Biochemist: The target is a lipocalin-like domain-containing protein from Flavobacteriaceae, with this sequence: MNKKILFFLFGIVLLGCAKNNPEEQLEHLTGYWEIDRVEITEDSVINYKVNATVDYIEFDGEEGFRKKVKPQFDGSYKTSEDIEEISAQIENDSLRLHYKTPFDEWTETVISAEEDKFSVLNRDGKIYHYTKFTSLLDENEEEK

The starting minibinder is: GLSEEEAIEKMRQELLEAFPELREEIDELEEQAREEEYEEEIRKGNPKAHRGHPNPDVPPEPLPEDVAARLMLIIRLQRALQ

Predicted starting complex, target first:
Amino acid sequence: MNKKILFFLFGIVLLGCAKNNPEEQLEHLTGYWEIDRVEITEDSVINYKVNATVDYIEFDGEEGFRKKVKPQFDGSYKTSEDIEEISAQIENDSLRLHYKTPFDEWTETVISAEEDKFSVLNRDGKIYHYTKFTSLLDENEEEK
Amino acid sequence: GLSEEEAIEKMRQELLEAFPELREEIDELEEQAREEEYEEEIRKGNPKAHRGHPNPDVPPEPLPEDVAARLMLIIRLQRALQ
């Protein structure tokens, strides 16, 4: 067999495993997140510069929730009683987030998740990209 | 005297007074959220109604460009005052 083909296939597997490590992805999801952009189609993207509403996600193991929160300039957050329950499940080597409210259930598939950003594929095929939100009273962040 | 929390609230009010369009936009969003909560309470007597949960299939509406620019300016001013 061609050794170059074997090395190429081996390299692809390693990159795929690193990107598709669902347990590491889950470890990054707790936090405050603001929507950065939504890819609706290849040629249609909604970009967000700044948002009045941010998502708070918290996991304890595989169970968690998401809330919409409004950051305040005193560093606090306004929120309502509305909450989306989340169950994280690993299916076909991908992290799936199963959301549940009294009125709907849906699933998003995590594409990537890192310390300061994550992205998910929704049931419509749209891709949502989030960046870590810094409180309005946090110290200046590095621009590096 | 003013507590630290009261001083921060006064600063926030002064910034929002300098940018009245941002105050109006935030007030509209809060009013919309309150209307959705009120409609949800009414819907509890109607099995076709939903609680005030956003449609998960619809992306958030971006802020109008001028409101976004002013919010970013307020955030910069807030951070510069620290």

Structural biologist: All the structures and outcomes here are computed, and none is confirmed by experiment.

Biochemist: What happens when the binder takes E30D, E37R, R51K and P59N?

Structural biologist: The variant is predicted to bind more weakly than the template, our best design so far, and has no reliable pose. Of the replaced residues, only Pro59 makes substantial contact, resting against the target's Val38, Ile46, Lys126 and Tyr128. Polar asparagine may suit that largely hydrophobic patch poorly, though any of these mutations could contribute.

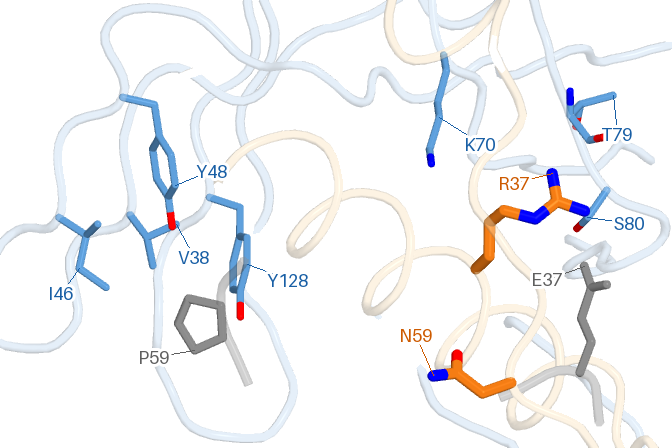
P59N and E37R are overlaid on the template's pose with target Val38, Ile46, Lys70 and Tyr128, old side chains in gray, new ones in orange and target residues in blue. Only one of the repeated predictions is pictured each time, with dashes for its possible hydrogen bonds; only those that persist from model to model count as bonds in the text.

Biochemist: How about H50E with E61Q?

Structural biologist: The pair is predicted to be deleterious. In the template, binder His50 lies against target Phe103, while Glu61 only grazes target Tyr48. A carboxylate is plausibly a poorer partner for an aromatic ring, but the new pose is too uncertain to tell.

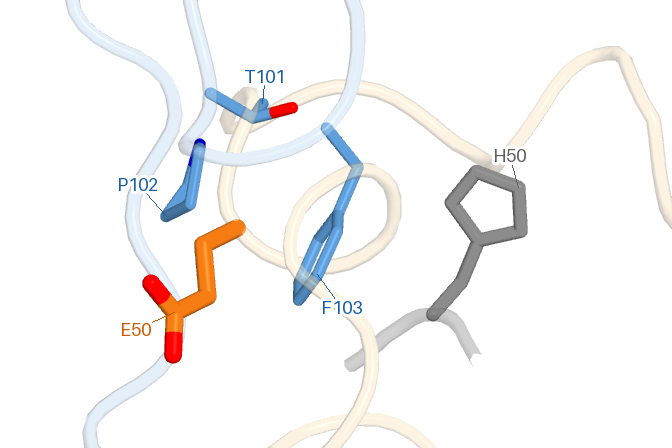
H50E is overlaid on the template's pose with target Thr101, Pro102 and Phe103.

Biochemist: And A49G, P59K, P62Y and A68I?

Structural biologist: Weaker binding is predicted, with no dependable pose. The template's Pro59 occupies the Val38 patch on the target, and its Pro62 meets target Ile46 and Tyr48. Replacing both could loosen the loop while crowding those surfaces with charge and bulk.

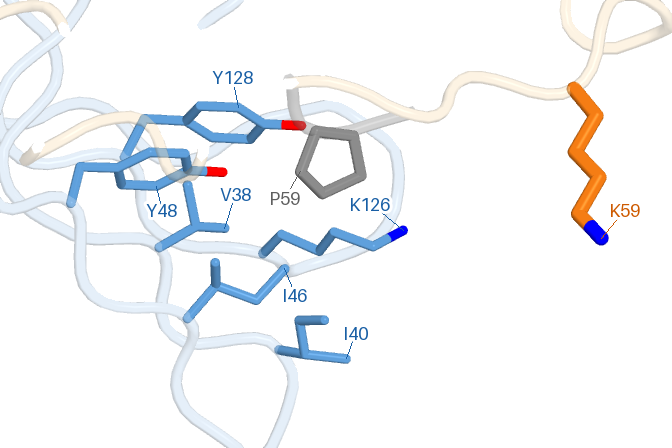
P59K is overlaid on the template's pose with target Val38, Ile46, Lys126 and Tyr128.

Biochemist: What do E37K, V58I, L63Q and R79A do?

Structural biologist: They are predicted to be deleterious, and the binder cannot be placed with confidence. Binder Leu63 covers target Val50, a greasy contact that glutamine might not sustain. The other replaced residues touch the target lightly or not steadily, so Leu63 is a suspect, though unproven.

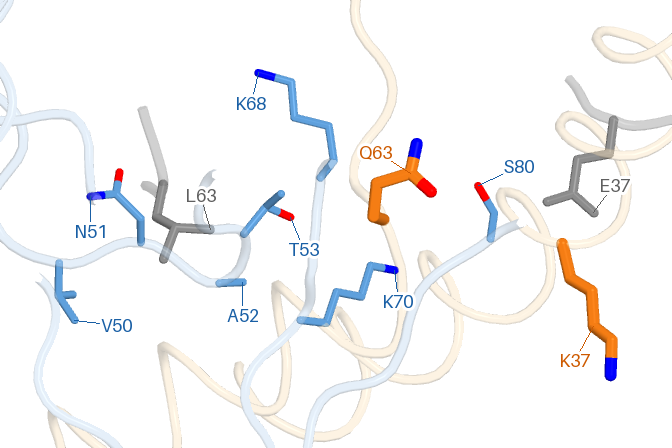
L63Q and E37K are overlaid on the template's pose with target Val50, Ala52, Lys68 and Lys70.

Biochemist: What about E37G and R79M?

Structural biologist: This variant is predicted to bind more weakly, without a trustworthy pose. Binder Glu37 has no lasting target contact, and Arg79 only brushes the target's Thr134, Ser135 and Asn140. The contacts don't explain the loss.

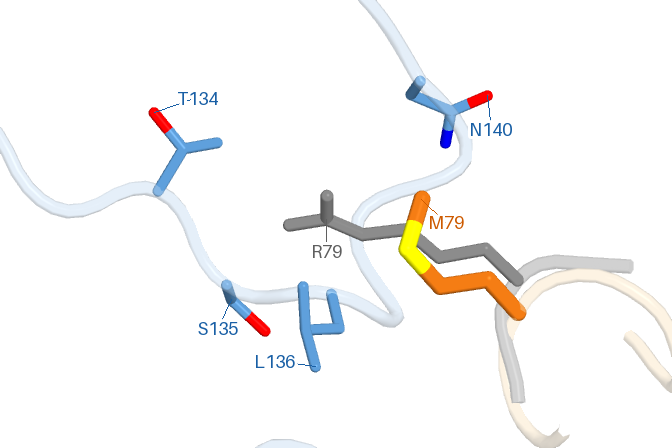
R79M is shown with target Thr134, Ser135, Leu136 and Asn140.

Biochemist: Suppose we combine A49G with Q82H?

Structural biologist: That is predicted to be neutral. Binder position 49 makes no stable contact as alanine or glycine. At the binder's C-terminus, Gln82 leans on target Leu137, whereas histidine just skims target Glu139. That terminal packing seems dispensable here.

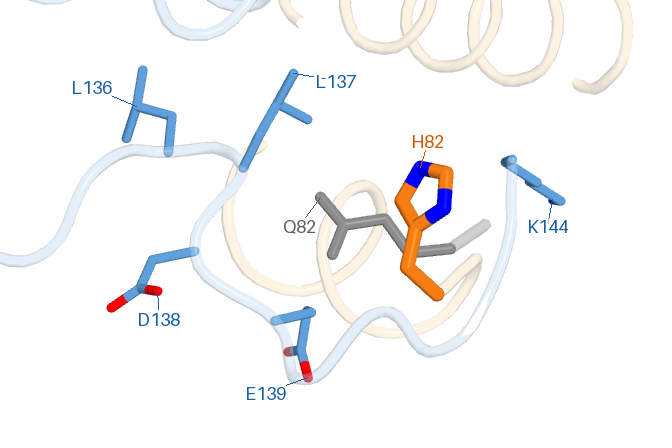
Q82H is shown with target Leu137, Asp138 and Glu139.

Biochemist: How do P56I and R79N fare?

Structural biologist: The prediction is weaker binding and an unresolved pose. Binder Pro56 sits against target Trp106, and proline rings pair well with aromatic faces. Isoleucine stays hydrophobic but may lose that fit and the backbone restraint. R79N, at a marginal contact, could also matter.

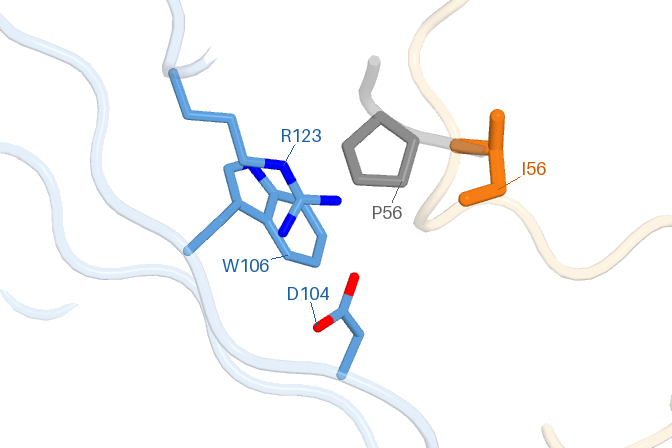
P56I is shown with target Asp104, Trp106 and Arg123.

Biochemist: And I8V with E37A?

Structural biologist: Together they are predicted to be deleterious, leaving the pose uncertain. Ile8, in the binder's first helix, reaches target Asp74 and Leu137, and valine may fall short. Every variant replacing binder Glu37 also fares worse, but none changes it alone.

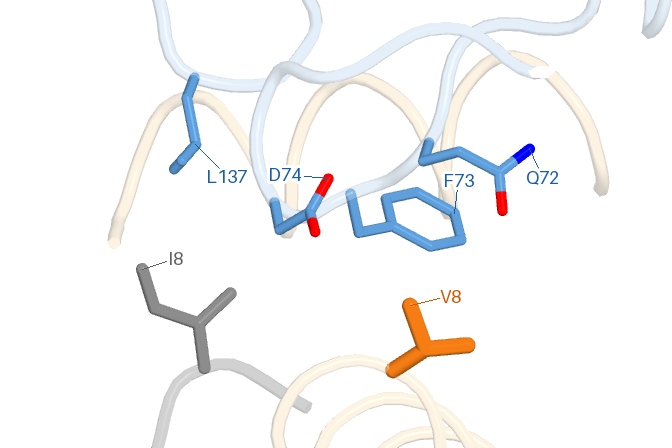
I8V is overlaid on the template's pose with target Phe73, Asp74 and Leu137.

Biochemist: What comes of R12K and A68G?

Structural biologist: The binder is predicted to bind more weakly, and no convincing pose emerges. Its Arg12 has no persistent target contact and Ala68 hardly reaches target Val50, so contacts offer little explanation. Glycine might destabilize the second helix.

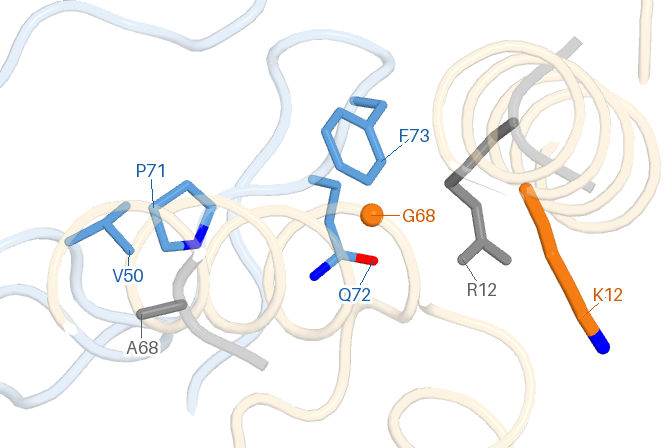
R12K and A68G are overlaid on the template's pose with target Val50, Pro71 and Phe73.

Biochemist: What about H50I, D57W, P59I and Q82K?

Structural biologist: The set is predicted to be deleterious, with the binder's placement in doubt. Its Asp57 forms a salt bridge with target Arg123 and a backbone hydrogen bond to target Lys126, despite lying near the like-charged Asp124. Tryptophan cannot keep the salt bridge. The binder's His50, Pro59 and Gln82 contacts are altered too, so the cause can't be isolated.

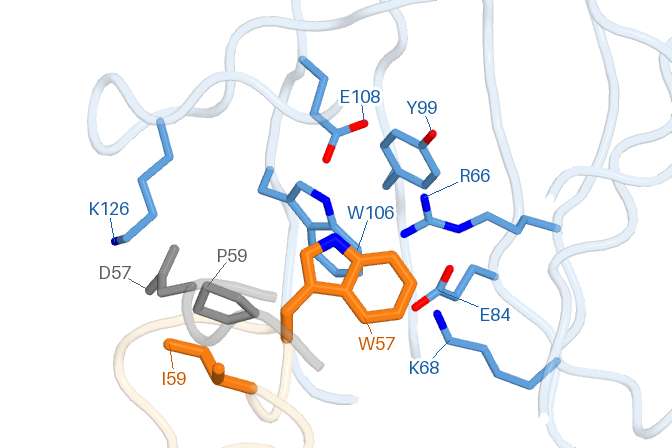
D57W and P59I are overlaid on the template's pose with target Tyr99, Trp106, Glu108 and Lys126.

Biochemist: And P20D, D66E, Q78L and R79Q?

Structural biologist: This variant is predicted to bind much more tightly and becomes the template. Binder Leu78 gives up glutamine's hydrogen bond to the backbone of target Phe73, and its contact with Leu137, but sets a hydrophobic side chain against Phe73. Binder Gln79, unlike the loosely placed arginine, hydrogen bonds to the backbone of target Leu136 and contacts Leu137. Positions 20 and 66 make no steady contact before or after.

The pose also shifts, bringing binder Leu16 and Phe19 onto target Phe73, and Phe19 onto Leu136. The binder's loop loses some contacts, including Asp57's hydrogen bond to target Lys126 and Pro59's packing with Ile46. Better burial of Phe73 plausibly outweighs that, though no single mutation can take the credit.

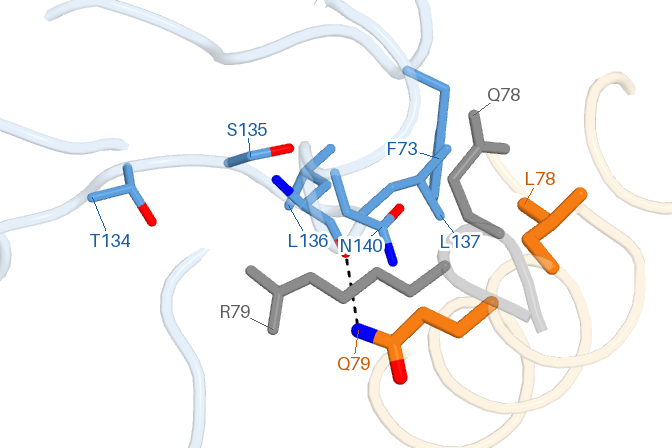
R79Q and Q78L are shown with target Phe73, Leu136 and Leu137.

Biochemist: On that template, what do E61D and E65N do?

Structural biologist: They are predicted to be neutral, so neither is kept. Binder Asn65 gains a hydrogen bond to target Lys49, which glutamate only brushes, and position 61 stays at the fringe of target Tyr48. A peripheral hydrogen bond may gain little over bonding to water.

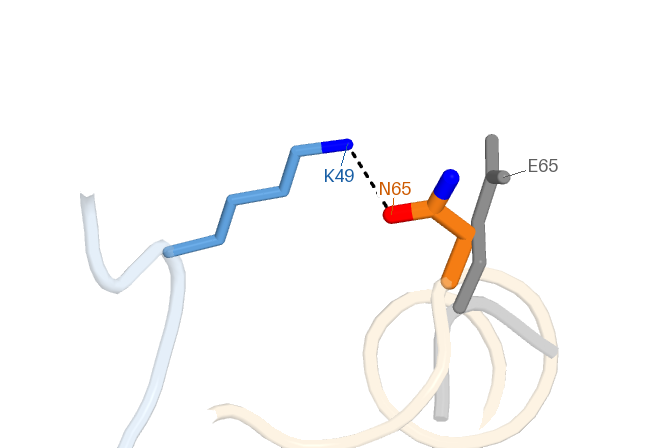
E65N is shown with target Lys49.

Biochemist: How about F19V and L71I?

Structural biologist: Much weaker binding is predicted. Binder Phe19 spans target Phe73 and Leu136, but valine reaches only Phe73, and binder Leu16 loses that ring too. Binder Ile71 keeps target Val50 and trades Ala52 for Phe73. New contacts elsewhere, including a salt bridge from binder Glu30 to target Lys70, don't compensate. I suspect the smaller residue at 19 leaves the hydrophobic cluster underfilled.

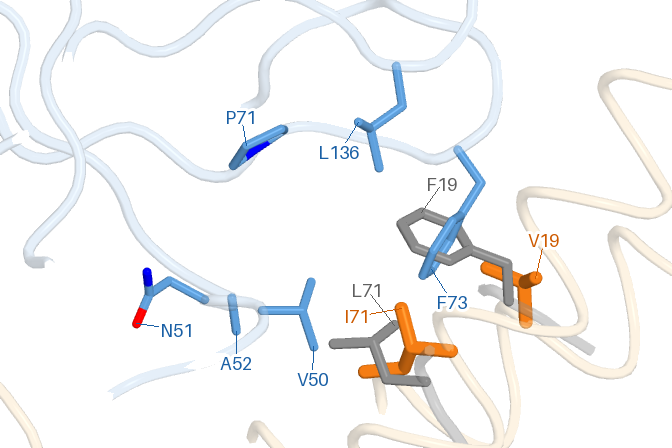
L71I and F19V are shown with target Val50, Ala52, Phe73 and Leu136.

Biochemist: What happens with R23N, E30A, P62I and L71N?

Structural biologist: The combination is predicted to be neutral and is not carried forward. Binder Asn23 lacks arginine's hydrogen bonds to the backbone of target Ala52 and Pro71, and Ala30 loses a faint contact. Binder Ile62 keeps target Tyr48 but not Ile46, while Asn71 keeps Val50 but not Ala52. The pose shifts and binder Asp57 regains its bond to target Lys126, which may offset the losses. Tolerance of asparagine at 71 also hints that F19V is the costlier half of the previous pair.

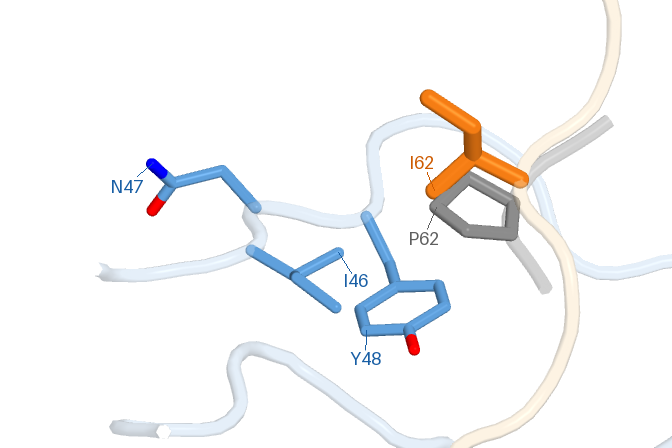
P62I is shown with target Ile46, Asn47 and Tyr48.

Biochemist: And F19H, L63P, A68S and L78Q?

Structural biologist: They are predicted to be strongly deleterious. Binder His19 scarcely reaches target Phe73 and Leu136. Gln78 still meets Phe73, but binder Ile75 loses it, and Gln79 loses its bond to the target backbone. Positions 63 and 68 have only slight contact with target Val50 in the template. More polar residues at 19 and 78 probably weaken the cluster around Phe73, though the effects can't be separated.

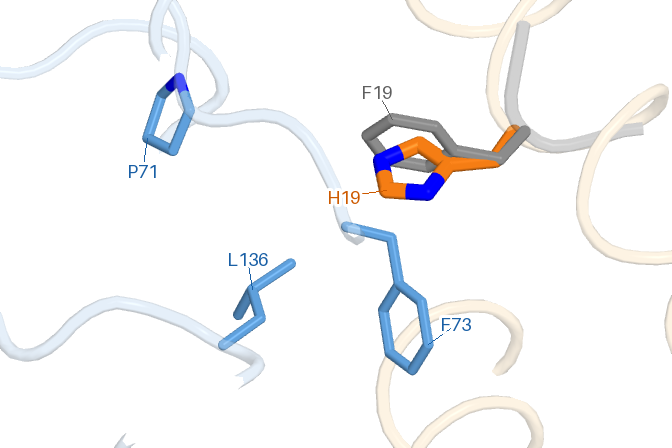
F19H is shown with target Pro71, Phe73 and Leu136.

Biochemist: What about H53Q with V58I?

Structural biologist: This pair is predicted to bind more tightly and becomes the template. Binder Gln53 keeps histidine's contact with target Phe103 and adds packing and a hydrogen bond with Thr101. Binder Ile58 touches target Tyr128 less than valine does. Nearby, binder Asp57 recovers its bond to target Lys126 and Pro59 returns to Ile46, while they give up Trp106 and Ile35, respectively. Glutamine's flexible amide is the likelier source of the gain, but isoleucine could help seat the loop.

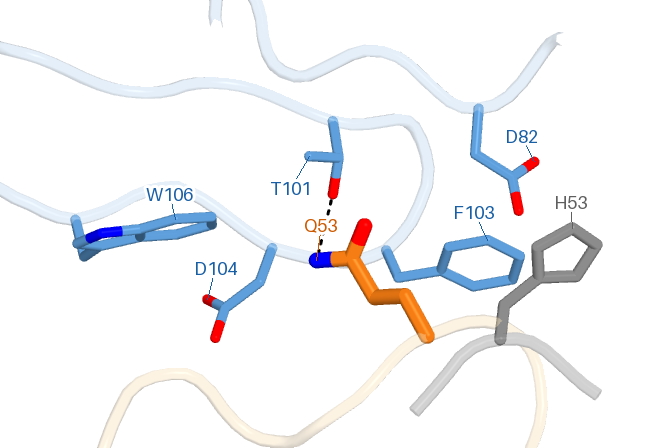
H53Q is shown with target Thr101, Phe103 and Trp106.

Biochemist: Which design is best overall?

Structural biologist: The one carrying P20D, H53Q, V58I, D66E, Q78L and R79Q. It has a confidently modelled interface and is predicted to bind much more tightly than the start: GLSEEEAIEKMRQELLEAFDELREEIDELEEQAREEEYEEEIRKGNPKAHRGQPNPDIPPEPLPEEVAARLMLIIRLLQALQ

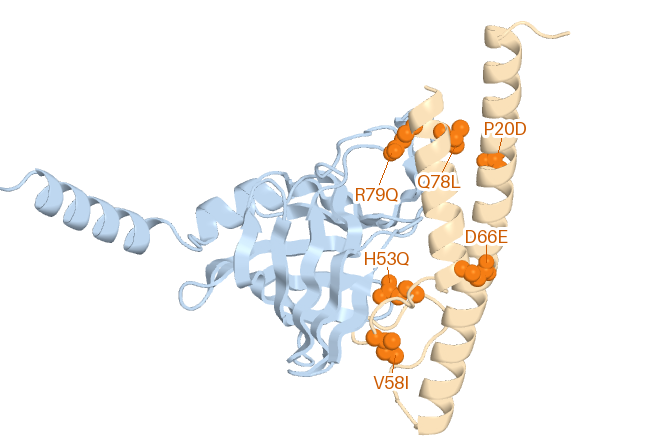
The final complex shows the target in pale blue and the binder in pale orange, with side chains that differ from the start as orange spheres.

Biochemist: So what does this target want from a binder?

Structural biologist: The predictions favor a hydrophobic cluster around target Phe73, supplied by binder Leu16, Phe19, Ile75 and Leu78, with the large aromatic at 19 also reaching Leu136. Beside it, they favor a glutamine at 79 bonding to the target backbone, and binder Leu71 and Met72 cover target Val50.

In the binder's loop, they favor compact prolines: Pro56 on target Trp106, Pro59 in the Val38 and Tyr128 patch, and Pro60 and Pro62 on Tyr48, although isoleucine at 62 is tolerated in one combination. Binder His50 and Gln53 meet target Phe103, with Gln53 also bonding to Thr101. Salt bridges join binder Asp57, Asp27 and Lys48 to target Arg123, Lys70 and Asp104, respectively.

They disfavor variants with a smaller or more polar residue at binder position 19, and those replacing His50, Pro56, Asp57 or Pro59, while an extra hydrogen bond at the rim brings no evident gain. Since the mutations always come in groups, these preferences remain inferences.